Mutating a minibinder against cytochrome c

The target is cytochrome c from Vibrionaceae.

Target sequence: MKNLAVVLLPAILAFPAQANEVQQRQDAFSAIEKTVKQVTNALEQSEPDWKTVLASSQQLKSHSQSLMTLFPDGSEEGSKAKSSVWSKPEKFNALMAKMDQGFEQALVESQSQQLAGVKAGLKQAESTCKACHRSYRSRW

Starting binder sequence: SALAELREAVREAEEYLAANAEEIRRRGPGSAAAQLVSYVVSLGRLQLQAEGDPETVRRYRTAIARQLRILRAQ

Here is the predicted structure of the unmutated complex.
Amino acid sequence: MKNLAVVLLPAILAFPAQANEVQQRQDAFSAIEKTVKQVTNALEQSEPDWKTVLASSQQLKSHSQSLMTLFPDGSEEGSKAKSSVWSKPEKFNALMAKMDQGFEQALVESQSQQLAGVKAGLKQAESTCKACHRSYRSRW
Amino acid sequence: SALAELREAVREAEEYLAANAEEIRRRGPGSAAAQLVSYVVSLGRLQLQAEGDPETVRRYRTAIARQLRILRAQ
Repeated sequence: MKNLAVVLLPAILAFPAQANEVQQRQDAFSAIEKTVKQVTNALEQSEPDWKTVLASSQQLKSHSQSLMTLFPDGSEEGSKAKSSVWSKPEKFNALMAKMDQGFEQALVESQSQQLAGVKAGLKQAESTCKACHRSYRSRW
Repeated sequence: SALAELREAVREAEEYLAANAEEIRRRGPGSAAAQLVSYVVSLGRLQLQAEGDPETVRRYRTAIARQLRILRAQ
């Protein structure tokens, strides 16, 4: 008779607050990069794959929304983000909002299959990500 | 509870925005700090409606408090 081998690991090993946010924002940016490639590929087909465009635009919006919570005070250590994200947050926050607005546009335009609108939203979000990398990331 | 703390943070931020609406408007349309407070508050309300998991709820509560502090420092 085989007994249940339940893993009884202590769930309280780490206090994941700041370290968790650093990994989560790195994962979100990585997911954004991958998902933008997926949307671009779907849009470049002779007939755009609108199911993929819509689903991926929803993911992009979800990632940009989560990023609004992923730069808490005290989360600079162990990350590639420059201290100015926290010491002069207004410009950084404006870039994040502009990125989010670009993904919102891509999502809304994908719902009505407006190819040019989706591309414009993605271009705004991508250019904002590059500006953020240049201004607020020492080495990503 | 994490939901109760988020509800309180939402209430505090909305009260501040309402009480300071003229000053915020005078700074100019599109104050990024005020827009971000309003935005994270709206996301916090969605978490309250969904009764989100405690970790996510705490992140939004912290984000609202942070953005409100940034707005107040202006």

Every structure and binding outcome here comes from prediction rather than measurement.

The first mutant is R59S, in the binder's third helix, where the arginine hydrogen-bonds to target T69 and rests against L70. Versus the starting sequence, which is our working design, R59S is predicted to bind worse, so arginine stays. The mutant cannot be placed reliably on the target, but serine is probably too short to replace those contacts.

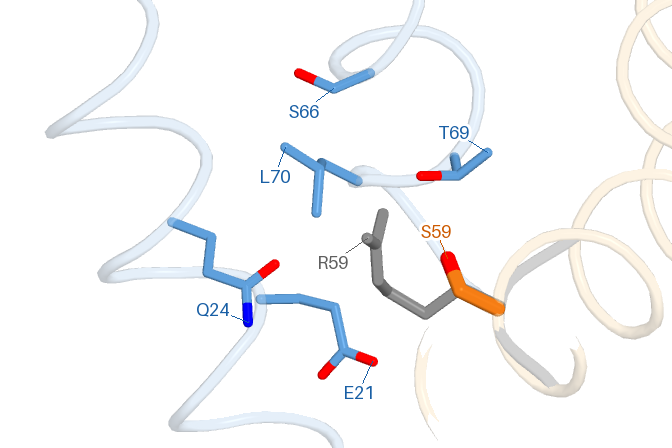
R59S overlaid on the earlier pose near target E21, Q24, T69 and L70, with the old side chain gray, the new one orange and target residues blue. Dashes in these pictures mark polar contacts in a single prediction; the text counts only contacts that most of the models share.

Q35Y changes a second-helix glutamine that has no consistent partner on the target. The modelled interface is likely better than that of the working design, and Q35Y is kept. The tyrosine lies against target A97 and Q101 and hydrogen-bonds to D100, while binder A32 picks up target N93. The ring seems to cover surface that glutamine leaves unused.

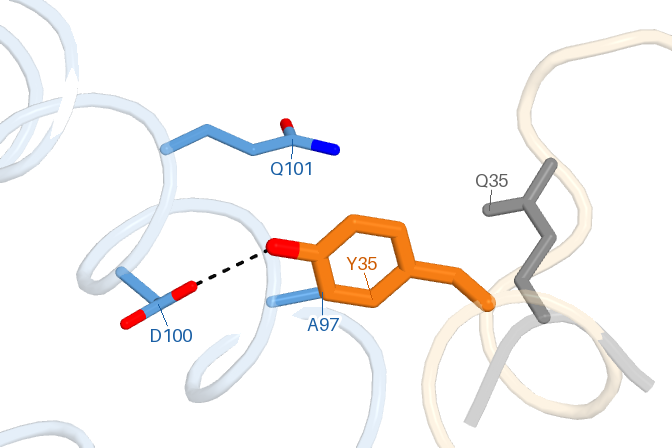
Q35Y beside target A97, D100 and Q101.

Y35F removes the hydroxyl from that tyrosine, which touches target A97, D100 and Q101. The predicted interaction is essentially undisturbed, and tyrosine stays. Phenylalanine retains only the A97 contact, suggesting that the ring matters more than the hydrogen bond.

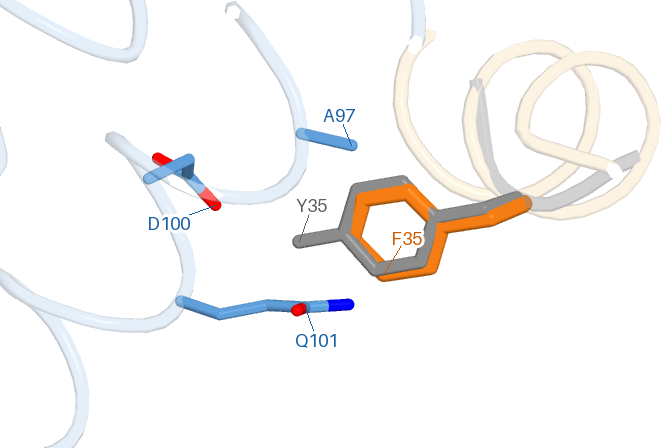
Y35F beside target A97, D100 and Q101.

One turn along, Y39K replaces a tyrosine that hydrogen-bonds to target K61 and D100 and leans on Q65 and M68. Carrying Y39K, the binder is expected to attach more firmly, and this becomes the working design. The lysine keeps the M68 contact but sits near target K61, a like charge that should be unfavorable. The benefit may come from its neighbors settling in: binder Y35, L36 and V40 gain packing against target D100, A97 and M68, respectively.

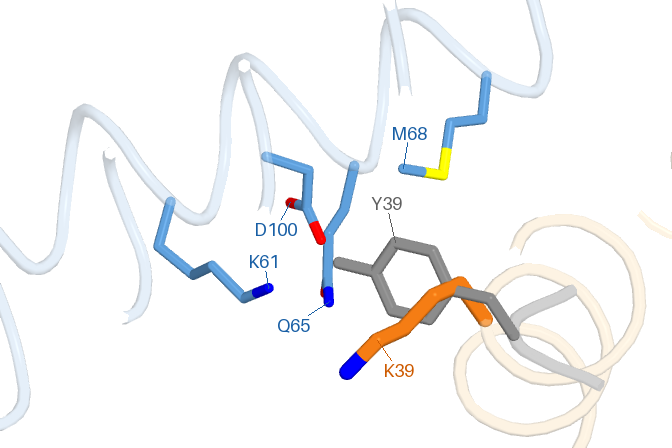
Y39K among target K61, Q65, M68 and D100.

K39F+E51L replaces that lysine on target M68, along with a binder loop glutamate that makes no lasting contact. Predicted affinity stands far below that of the working design, and neither mutation is kept. F39 meets target M68 and T69, while L51 finds no partner. The binder shifts, its A32 leaving target N93 and A94 and its Y35 trading the D100 hydrogen bond for contacts with target M68, N93 and M96. That displacement may explain the loss, but neither mutation can be blamed alone.

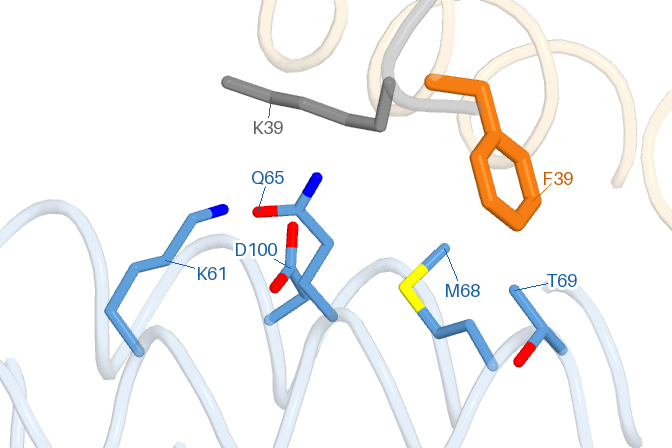
K39F with target K61, Q65, M68, T69 and D100.

In the third helix, Q67M replaces a glutamine hydrogen-bonded to target N93. Versus the working design, it is predicted to bind about equally well, and glutamine stays. Methionine lies against the same asparagine, so packing may compensate for the hydrogen bond. Binder R59 also loses target L70, and binder Q74 loses target E90, at no evident net cost.

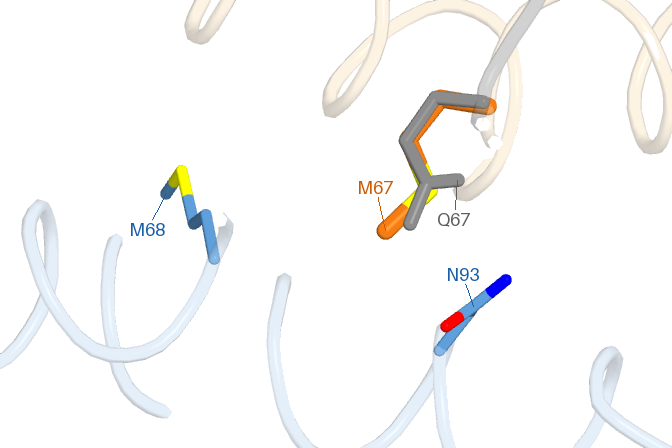
Q67M near target M68 and N93.

T62L, in the same helix, alters a threonine that only grazes target P72. The computed interface is likely on a par with the working design's, so the mutation is left out. Leucine makes no stable contact, presumably because the position is too peripheral. A salt bridge appears between binder R58 and target E21 without apparent benefit.

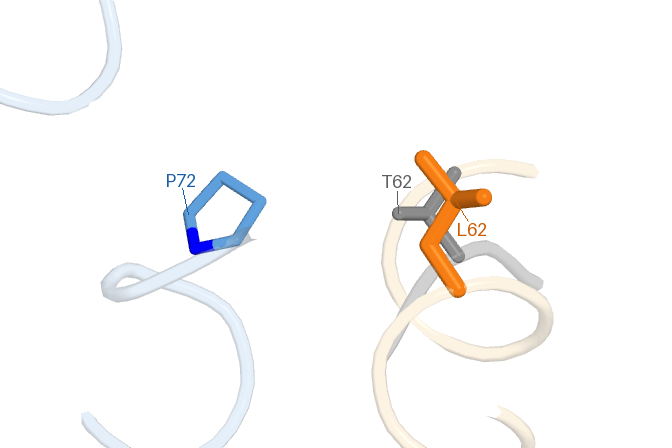
T62L and target P72.

A63L enlarges the neighboring alanine, which sits against target T69. With this mutation, the predicted interaction is severely undermined, and alanine is retained. Leucine reaches target M68 as well as T69, but binder A32 and V40 lose target N93 and M68, respectively. Binder R59 swaps its T69 hydrogen bond for a salt bridge with target E21. The extra bulk probably wedges apart a closely fitted region.

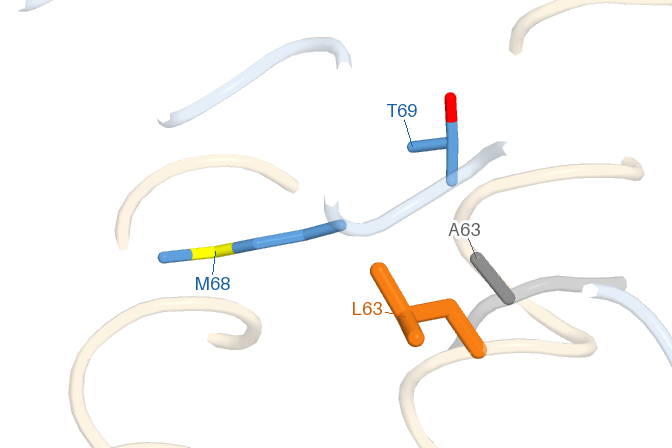
A63L against target M68 and T69.

Q67K puts a charge in place of the glutamine bonded to target N93. Carrying it, the binder is expected to attach less firmly, so the working design is unchanged. Lysine turns to target M68, touching it and bonding to its backbone, while binder Q74 loses its hydrogen bond to target E90. Since methionine is tolerated, the cost may lie in partly burying a charge or in abandoning N93.

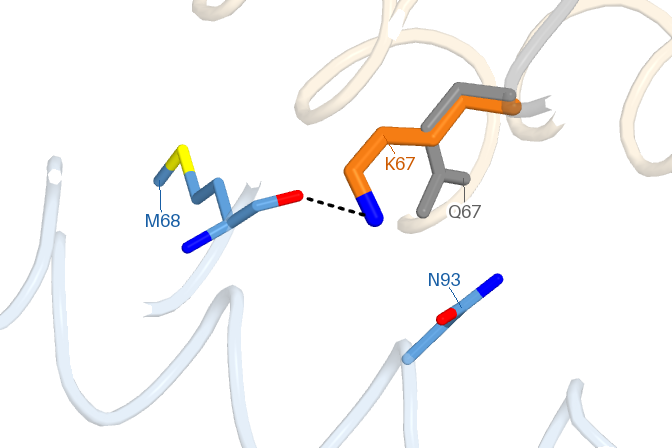
Q67K near target M68 and N93.

Back in the second helix, V40D replaces a valine resting on target M68. Predicted affinity falls far below that of the working design, and the mutant is dropped. No trustworthy bound arrangement emerges, so its contacts are unknown. Aspartate would probably have to shed water beside a methionine that offers its charge nothing in return.

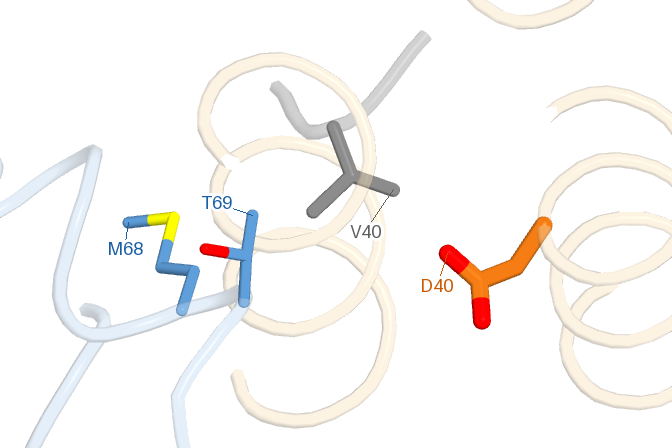
V40D overlaid on the earlier pose, with target M68 and T69.

L43H+R59K changes a second-helix leucine touching target Q65 and the arginine that engages target T69 and L70. Versus the working design, the pair is predicted to bind better, and both are carried forward. H43 stays on Q65, while K59 lies against target E21 and hydrogen-bonds to Q24. Binder K39 gains a salt bridge to target E104, and binder Y60 a hydrogen bond to target Q65. These polar links plausibly account for the gain, though the two mutations' contributions cannot be separated.

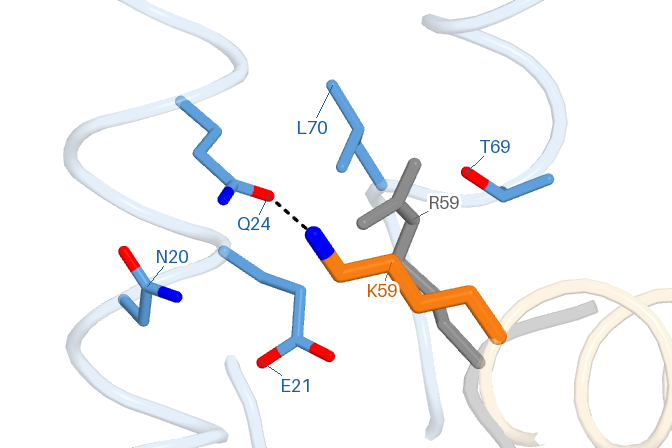
R59K among target N20, E21, Q24, T69 and L70.

V40I adds a carbon to the valine on target M68. The modelled interface is likely equal to that of the working design, which keeps valine. Isoleucine touches the same methionine, and binder Y60 loses its bond to target Q65. A larger side chain with the same branching near the backbone apparently adds little.

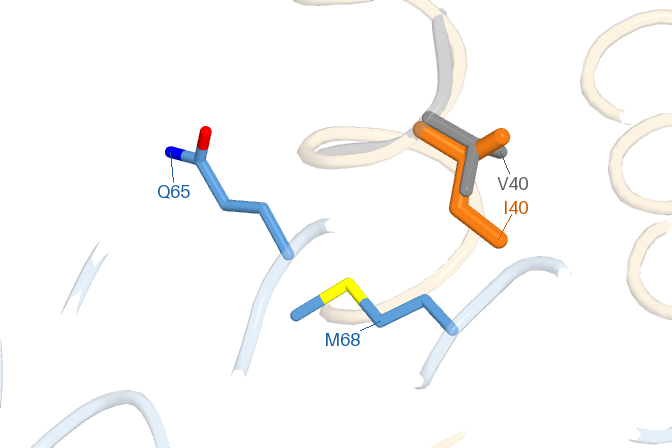
V40I near target Q65 and M68.

L36Y replaces a second-helix leucine nestled among target M68, N93 and A97. The mutation undermines the predicted interaction and is set aside. Tyrosine holds M68 and N93 but loses A97, although binder Y35 and Q74 gain contacts with target M68 and E90, respectively. The long, flat side chain probably fits this spot less well than leucine.

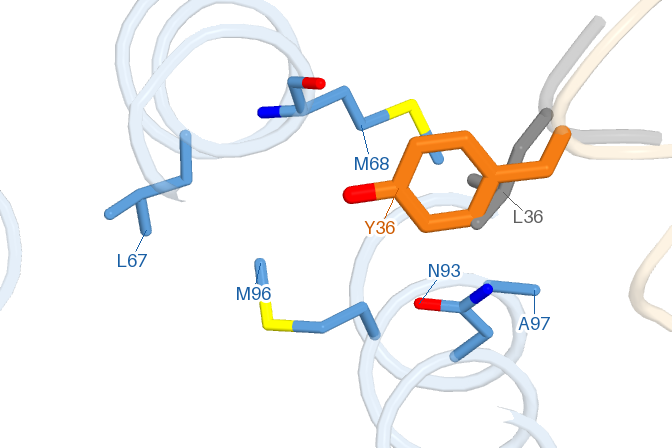
L36Y among target L67, M68, N93, M96 and A97.

K39Q neutralizes the lysine that lies on target M68, near K61, and now pairs with E104. Carrying K39Q, the binder is expected to hold less firmly, so lysine remains. Glutamine keeps M68 and hydrogen-bonds to target Q65, but the salt bridge goes, as does binder Y60's bond to Q65. Positive charge here seems worthwhile despite the nearby target lysine.

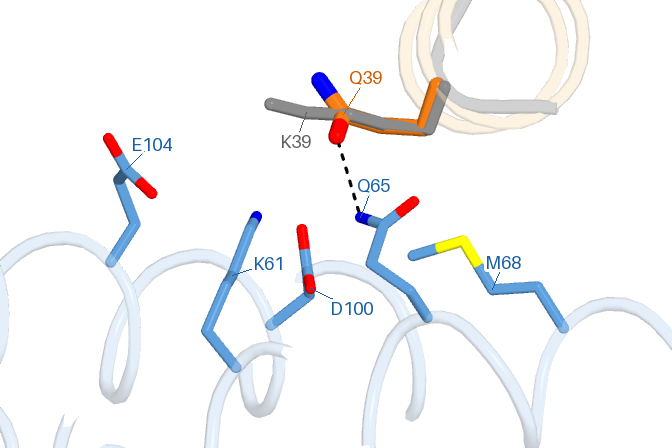
K39Q with target K61, Q65, M68, D100 and E104.

K59D reverses the charge of the lysine that meets target E21 and Q24. Computed affinity stands below that of the working design, and lysine is kept. Aspartate merely brushes target T69, and binder E55 loses its hydrogen bond to target N20. Like serine, it probably lacks reach, and target E21 may also repel it.

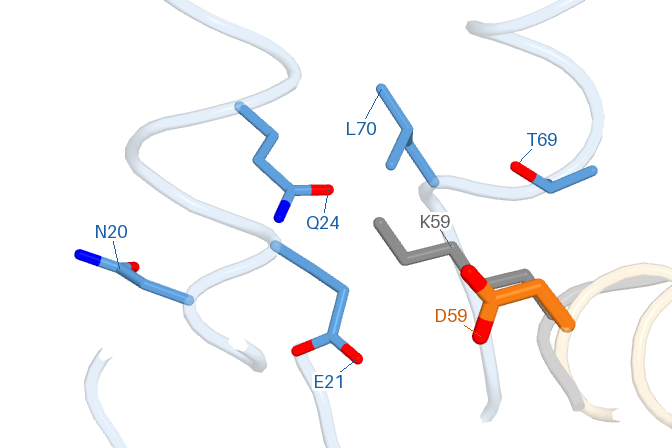
K59D among target N20, E21, Q24, T69 and L70.

V40L exchanges the valine on target M68 for leucine. Versus the working design, it is predicted to bind better, and it is adopted. Leucine touches that same methionine, so the contacts alone do not explain the gain. Branching farther from the backbone may let it fit more snugly than valine or isoleucine.

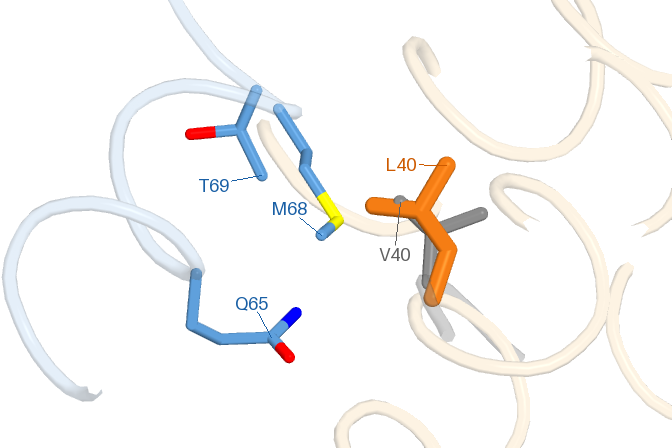
V40L near target Q65, M68 and T69.

The best design overall carries Q35Y+Y39K+V40L+L43H+R59K. It has a confidently modelled interface and is predicted to bind far better than the start.

Final binder sequence: SALAELREAVREAEEYLAANAEEIRRRGPGSAAAYLVSKLVSHGRLQLQAEGDPETVRKYRTAIARQLRILRAQ

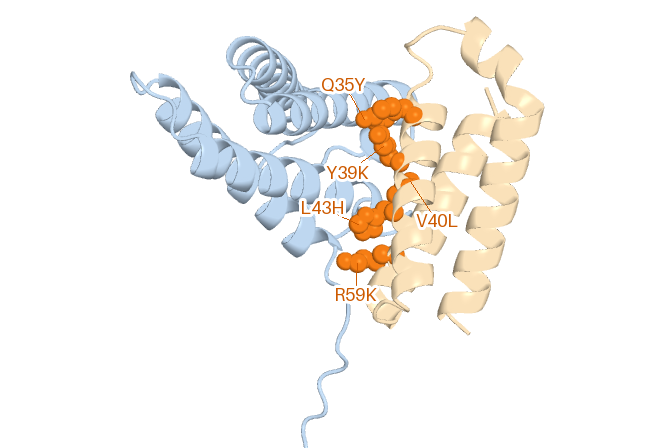
The final complex, with the target pale blue, the binder pale orange and side chains that differ from the start as orange spheres.

Against this target, the predictions favor a binder whose second helix lays nonpolar side chains over target M68 and A97. That means an aromatic ring at binder position 35, with the hydroxyl optional, and leucines at 36 and 40. On the third helix, they favor a small residue at 63, against target T69, and a neutral one, glutamine or methionine, at 67, against target N93.

Around this center, the predictions favor long, positively charged side chains: lysine at binder position 39, toward target E104, and lysine or arginine at 59. K59, which bonds to target Q24, is supported only in combination with binder H43, on target Q65. The final model also has binder R66 and R69 paired with target D73, binder Y60 on target Q65 and T69, binder A32 on target N93 and A94, and binder I70 on target P89, though no mutant tests these positions.

The changes to avoid in the binder, by these predictions, are above all aspartate at 40, leucine's bulk at 63 and the K39F+E51L pair. Tyrosine at 36, glutamine at 39, lysine at 67 and short or acidic side chains at 59 are also disfavored, while a larger nonpolar residue at the peripheral position 62 brings no computed benefit.